# Editing a minibinder against muconolactone delta-isomerase

The target was muconolactone delta-isomerase.

Target sequence: MEYLTDLVTTVPEGTSPTRVDELRAAEKIRAVELAKAGHLVRLWRPPLDPGEWRSIGLFRANDEAELHEILASLPLHIWMKVTITPLTPHPNDPEYRALQAGGHLQV

Starting minibinder: QREFSSFSSLAALINFFRTELLLRYVRMRRASSPEERRRLYEEIRRFYEEQIAAHPEYAEEITRVYEDILRVLQ

In silico complex, binder last:
Amino acid sequence: MEYLTDLVTTVPEGTSPTRVDELRAAEKIRAVELAKAGHLVRLWRPPLDPGEWRSIGLFRANDEAELHEILASLPLHIWMKVTITPLTPHPNDPEYRALQAGGHLQV
Amino acid sequence: QREFSSFSSLAALINFFRTELLLRYVRMRRASSPEERRRLYEEIRRFYEEQIAAHPEYAEEITRVYEDILRVLQ
Repeated sequence: MEYLTDLVTTVPEGTSPTRVDELRAAEKIRAVELAKAGHLVRLWRPPLDPGEWRSIGLFRANDEAELHEILASLPLHIWMKVTITPLTPHPNDPEYRALQAGGHLQV
Repeated sequence: QREFSSFSSLAALINFFRTELLLRYVRMRRASSPEERRRLYEEIRRFYEEQIAAHPEYAEEITRVYEDILRVLQ
């Protein structure tokens, strides 16, 4: 099942820039692992105000329990607030329509 | 050395270990000399061995995380 996530990061006051940079680099490695496992599909940056740290992610997981485990495994998760929207295919989704056009079920 | 809670605790332990291991690998990859990089590599191995010794009941899961990270960094 796919999940749209809104990932808002807030760095605790007093955190050194070196510590933030190390966690960002660790997050990048974890993201590569999750992409290889088929869990992290897409990441985007929405329009942001100055100083805002927020990402939009498309994840795949068997259920929300697994999704929460995946999100908790991110090094930056300790600084994140996450909003999750479960998604199902829309009949007019081009990816959904391409699968339906190739299948017998559309007949 | 931080002790893990046994409460809700395999996932919490694994996430703690994974993050701490990734941070150590980041530092190793940024080492300024081959000698420093080798020292940091040995510290990473020692850290892994300490976690195995501290949590023998979770050794298989800890080892899997360690080996998975090594594969990504190759």

All structures here were predicted, and every effect on binding was judged from those models rather than measured.

## N15S, L22A, R27K and V72L

The first mutant changed four contact residues. On binder helix 1, N15 lay against target S73, L22 against target A26 and I29, and R27 formed a salt bridge with target E22. On helix 3, V72 touched target E33.

In this mutant, the predicted interaction was greatly weakened. No reliable binding position emerged, so the damage could not be traced to one edit. The starting design remained the parent, the design on which further edits were made.

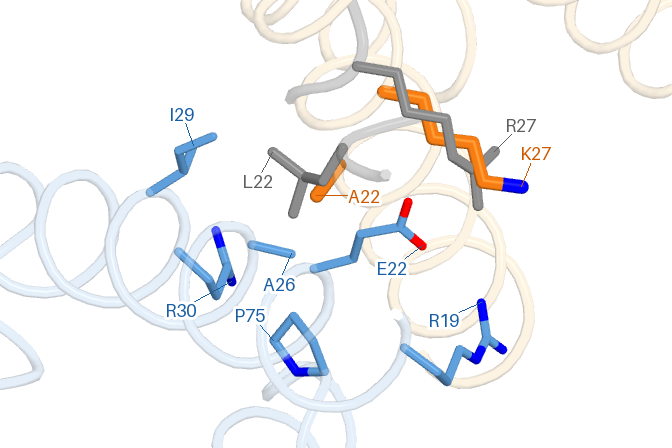
Binder edits L22A and R27K, with old side chains in gray, new ones in orange, and target residues including E22, A26 and I29 in blue. Dashes in these pictures mark polar contacts in a single prediction; the discussion ignores those that don't recur across predictions.

## R29E and D68S

Binder R29, on helix 1, had no lasting contact with the target, while D68, on helix 3, only grazed target E33.

Our calculations indicated that R29E with D68S favored complex formation, and this mutant became the parent. S68 hydrogen-bonded to target E33, as did the backbone of binder I69. Replacing a carboxylate with a hydroxyl probably turned charge repulsion into a useful polar contact, although R29E may also have contributed.

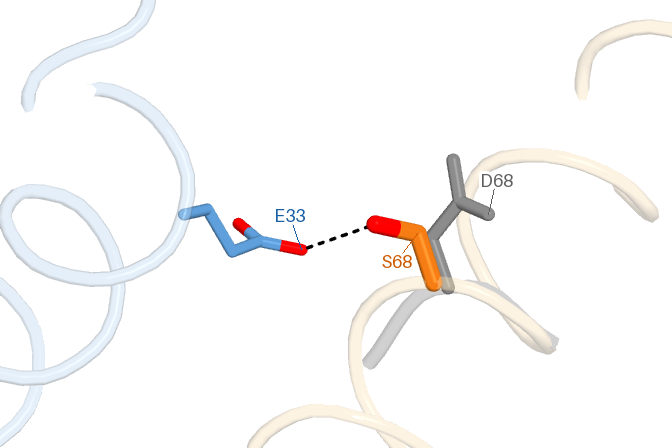
Binder edit D68S beside target E33.

## F7Y and R27M

Both edits fell on helix 1, where F7 brushed target E69 and R27 paired with target E22, close to target R19.

When F7Y and R27M were introduced, what we saw was much looser predicted binding, and the parent was kept. Y7 made no consistent contact, and M27 hardly reached target E22. Methionine is long but uncharged, so the lost salt bridge was the likelier cause.

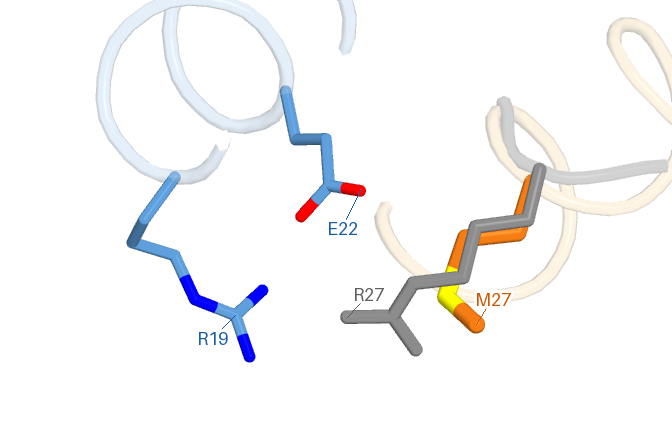
Binder edit R27M with target R19 and E22.

## L22E and V26A

These edits replaced two hydrophobic residues on helix 1. L22 rested on target A26 and I29, and V26 on target E22, A25 and A26.

The modelled interaction was far weaker in this mutant, which was dropped. It had no dependable docked position. A charge on a nonpolar patch is costly to bury, and alanine fills less space than valine, so either edit could have been responsible.

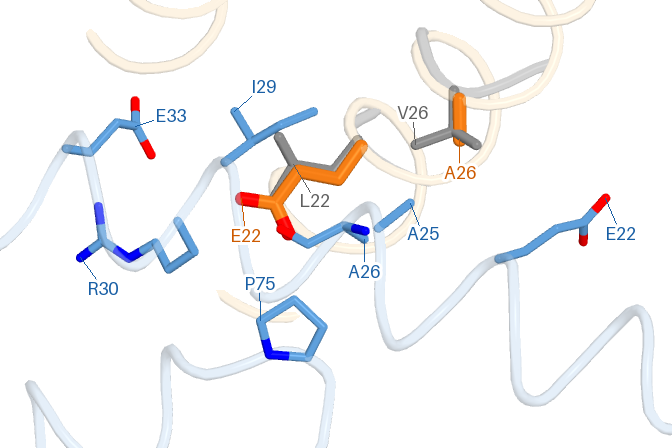
Binder edits L22E and V26A, overlaid on the parent's pose, with target E22, A25, A26 and I29.

## F7Y, R18Q, L22A and R27I

This set ran along helix 1. F7 skimmed target E69, R18 leaned on target R30 and S73, L22 covered target A26 and I29, and R27 bridged to target E22.

Our calculations indicated that the set strongly disfavored complex formation, so the parent stood. The binder could not be placed with any certainty. As in the first mutant, L22 and R27 were lost together, a plausible but unproven common cause.

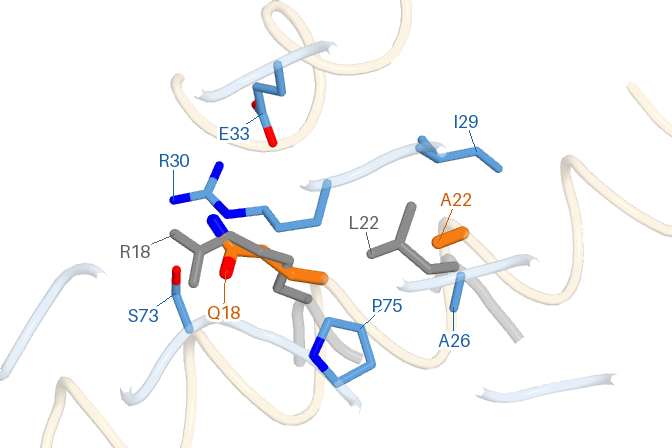
Binder edits L22A and R18Q near target A26, I29, R30 and S73.

## N15K and R30E

On helix 1, binder N15 sat against target S73, and binder R30 formed a salt bridge with target D21.

Introducing N15K and R30E gave much looser predicted binding, and neither was kept. K15 only grazed target A72 and H77, E30 found no stable partner, and binder T19 lost its contact with target P75. Reversing the charge probably made target D21 repulsive, while the longer lysine may have fitted poorly.

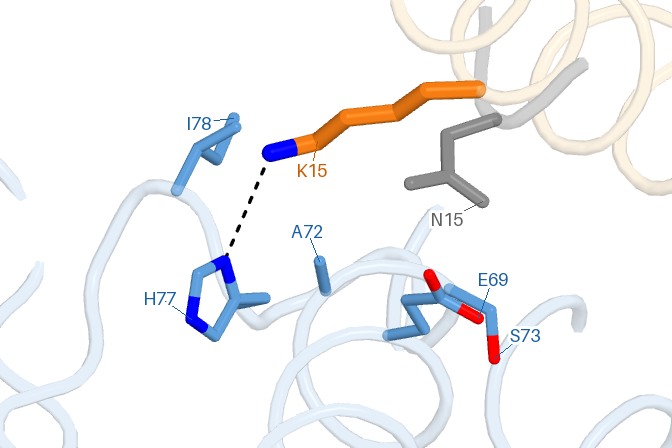
Binder edit N15K with target A72, S73 and H77.

## A11L and Y66F

Neither A11 on helix 1 nor Y66 on helix 3 made regular contact with the target.

In the A11L and Y66F mutant, the predicted interaction was strengthened, making it the new parent. L11 now rested against target E69, while F66 stayed out of the interface. Leucine probably spanned a gap that alanine could not, since even a glutamate offers a hydrocarbon stem to lean on. An indirect effect of Y66F remained possible.

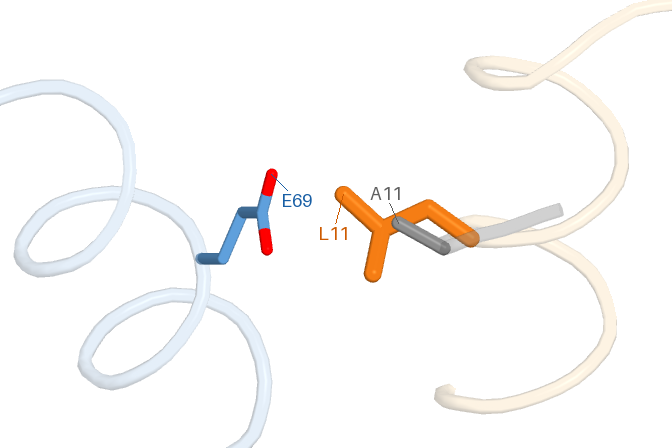
Binder edit A11L beside target E69.

## E42G and L73T

Binder E42, on helix 2, had no regular target partner. L73, near the end of helix 3, lay against target I29.

Our calculations indicated that E42G with L73T was roughly neutral toward complex formation, and the parent was retained. T73 still touched target I29. Binder N15 gained a hydrogen bond to the backbone of target A72, while binder V26 lost touch with target E22. Position 73 appeared to tolerate a smaller, more polar side chain.

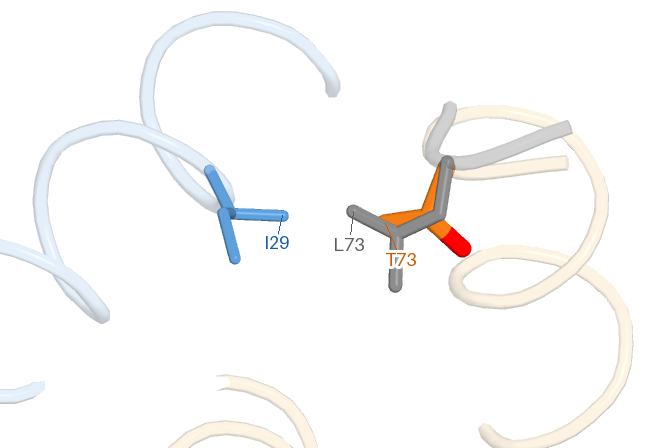
Binder edit L73T beside target I29.

## L22I and I69V

Both swaps kept a branched hydrophobic side chain. L22, on helix 1, covered target A26 and I29, and the backbone of I69, on helix 3, hydrogen-bonded to target E33.

With L22I and I69V in place, we saw far looser predicted binding, and the mutant was set aside. Both new residues kept those contacts, while target A26 lost binder V26 and gained binder L23. These small shifts did not explain so large a drop. Isoleucine branches closer to the backbone than leucine, so shape may have mattered.

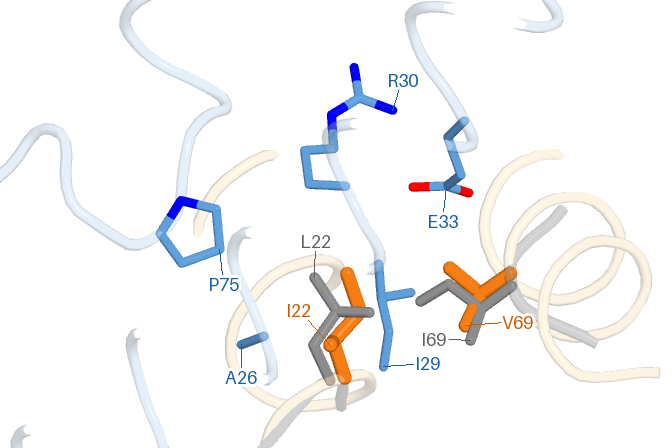
Binder edits L22I and I69V with target A26, I29 and E33.

## R30L and S68G

Binder R30, on helix 1, paired with target D21, and S68, on helix 3, hydrogen-bonded to target E33.

In this mutant, the computed interaction was weakened, leaving the parent unchanged. L30 had no lasting contact, and G68 only brushed target E33. Each edit removed a polar partner from a target carboxylate, and both losses probably counted.

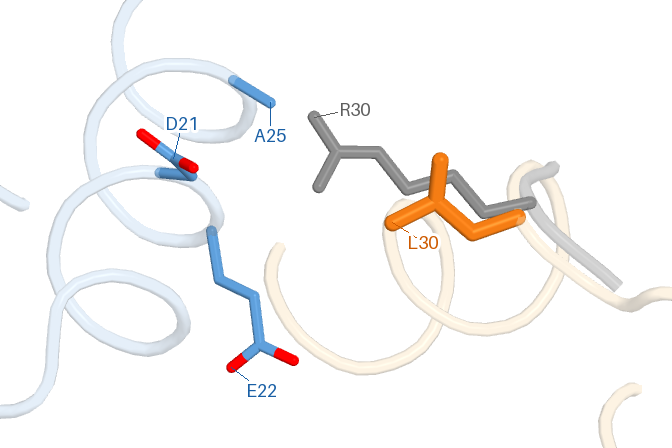
Binder edit R30L near target D21, E22 and A25.

## N15Q and R18E

These residues sat a turn apart on helix 1. N15 touched target S73, and R18 lay against target R30 despite their shared positive charge.

Our calculations indicated that N15Q with R18E heavily disfavored complex formation, and both were discarded. No trustworthy arrangement of the complex emerged. Glutamate might seem the natural partner for target R30, but arginines can stack their flat ends, and that packing may have outweighed the repulsion. N15Q could also have been at fault.

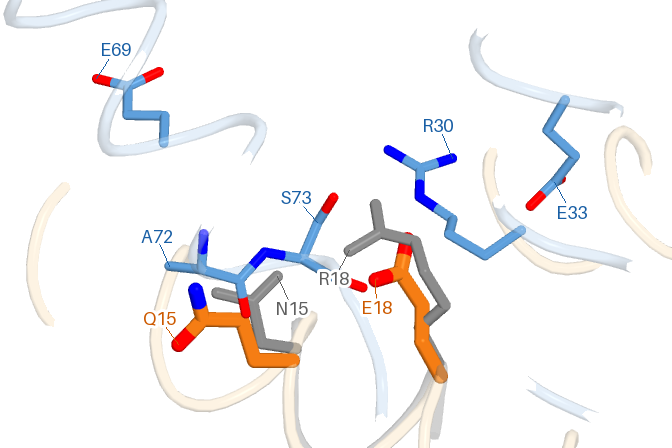
Binder edits R18E and N15Q, overlaid on the parent's pose, with target R30, A72 and S73.

## R18N and L22T

This mutant put shorter polar residues on helix 1, where R18 met target R30 and L22 met target A26 and I29.

Once R18N and L22T were introduced, predicted binding was much looser, so the parent stayed. The binder's placement became uncertain. Asparagine lacks arginine's reach and threonine offers less nonpolar surface than leucine, which may have left the middle of the interface underfilled.

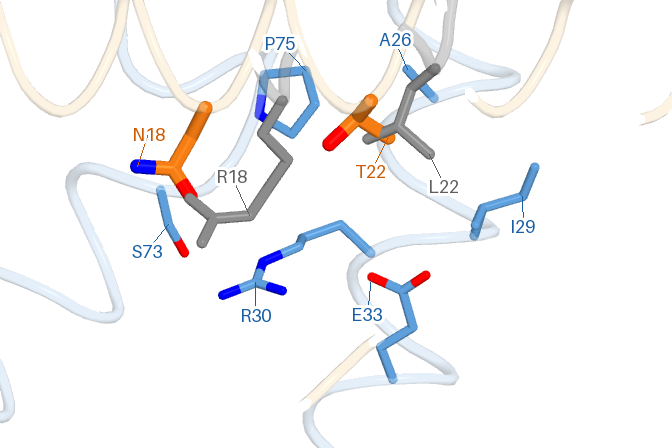
Binder edits L22T and R18N near target A26, I29 and R30.

## L23Y, V26L, R71V and V72G

On helix 1, binder L23 touched target E22 and L23, and V26 touched target E22, A25 and A26. On helix 3, R71 grazed target K36, while V72 nestled against target I29, V32 and E33.

The predicted interaction was severely weakened in this mutant, and it was not carried forward. The model gave no reliable contacts to inspect. Larger residues may have crowded helix 1 against the target, while glycine may have cost helix 3 both packing and rigidity.

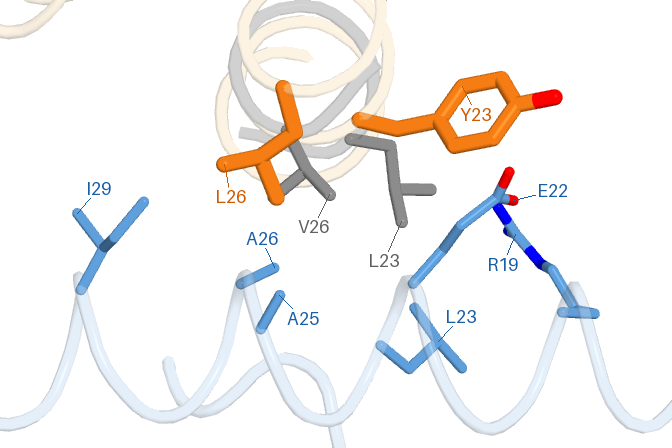
Binder edits V26L and L23Y with target E22, L23, A25 and A26.

## R27K and V72S

R27, on helix 1, held the salt bridge to target E22. V72, on helix 3, contacted target I29, V32 and E33.

Our calculations indicated that R27K with V72S disfavored complex formation, and the parent was kept. K27 scarcely reached target E22, and binder V26 lost that contact. S72 retained target E33 and made a backbone hydrogen bond to target K36, but gave up target I29 and V32. Binder Y25 picked up target I29. Positive charge alone seemed insufficient to hold the salt bridge, and the new contacts apparently did not cover the losses.

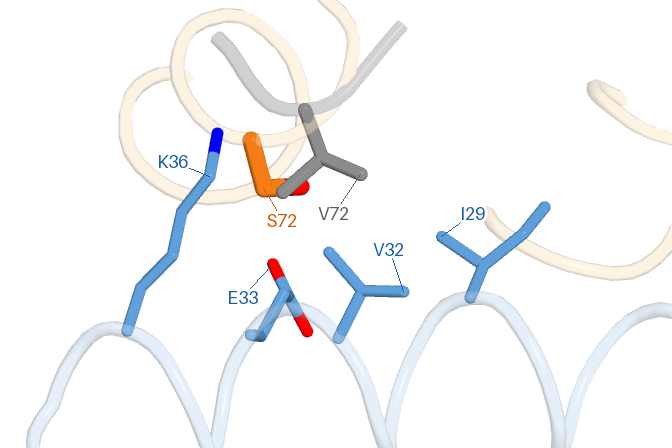
Binder edit V72S with target I29, V32, E33 and K36.

## R18Q, L23H, R30F and R71W

On helix 1, binder R18 leaned on target R30, binder L23 on target E22 and L23, and binder R30 paired with target D21. On helix 3, R71 lightly touched target K36.

When all four edits went in, we saw much looser predicted binding, and none was retained. There was no convincing bound position. Disturbing packing and a salt bridge together was probably too much, though no single edit could be blamed.

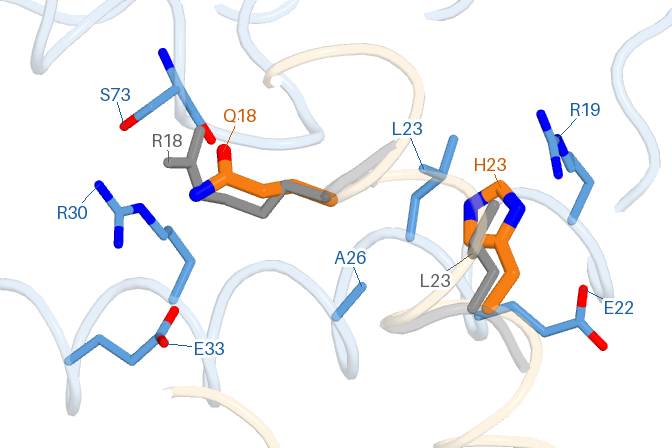
Binder edits R18Q and L23H, overlaid on the parent's pose, with target E22, L23 and R30.

## F7K, L10R, M28V and T63I

In the parent, F7 on helix 1 lay against target E69. L10 and M28 on the same helix, and T63 on helix 3, had no consistent target contacts.

In this mutant, the predicted interaction was strengthened, and it became the parent. K7 only grazed target E69, and the other three stayed out of contact. Binder N15 gained a hydrogen bond to the backbone of target A72, but that had also appeared in the neutral E42G and L73T mutant. The contacts thus left the gain unexplained, although added positive charge near target E69 may have helped.

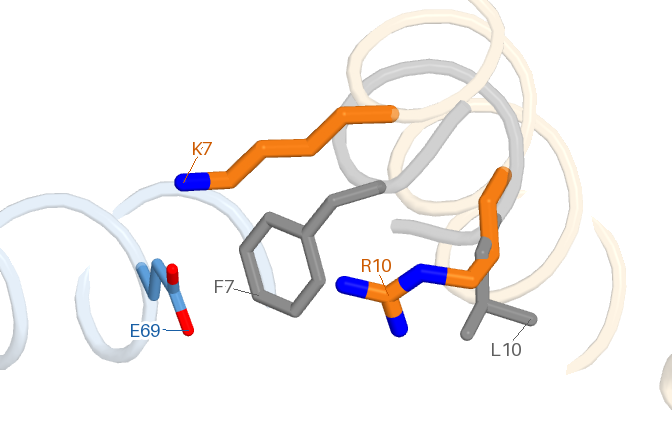
Binder edits F7K and L10R with target E69.

## What the target wanted from a binder

That mutant was the best design overall, with a confidently modelled interface and far better predicted binding than the start. It carried F7K, L10R, A11L, M28V, R29E, T63I, Y66F and D68S.

Final minibinder: QREFSSKSSRLALINFFRTELLLRYVRVERASSPEERRRLYEEIRRFYEEQIAAHPEYAEEIIRVFESILRVLQ

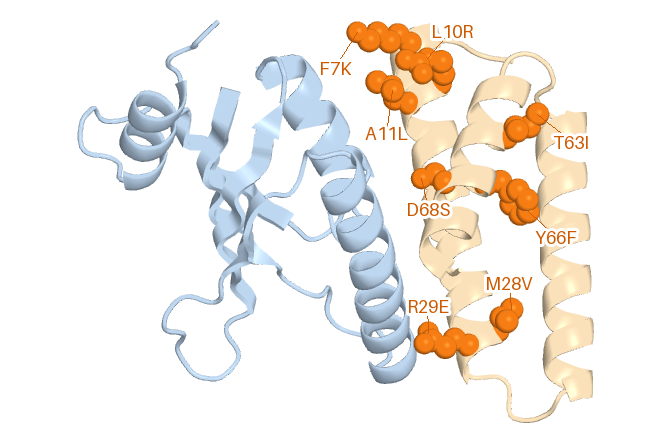
The whole final complex, with the target in pale blue, the binder in pale orange, and side chains that differ from the start as orange spheres.

Every mutant combined edits, so the lessons for single positions were inferences. The predictions favored a closely fitted hydrophobic center on helix 1, with binder L22, L23 and V26 covering target L23, A25, A26 and I29. Beside it, they favored arginines at binder positions 27 and 30, reaching target E22 and D21. On the other side, binder N15, R18 and T19 met target S73, R30 and P75, respectively, and a leucine at position 11 extended the interface to target E69.

On helix 3, the predictions favored a small hydrogen-bonding residue at position 68 for target E33, and valine at 72 against target V32 and E33. Position 73 accepted leucine or threonine.

They argued against shrinking, reshaping or charging binder L22, adding bulk at binder positions 23 and 26, and replacing binder N15 or the three interface arginines. That held even for R18, which faced a like charge, and for R27, where lysine kept the charge but lost the modelled salt bridge.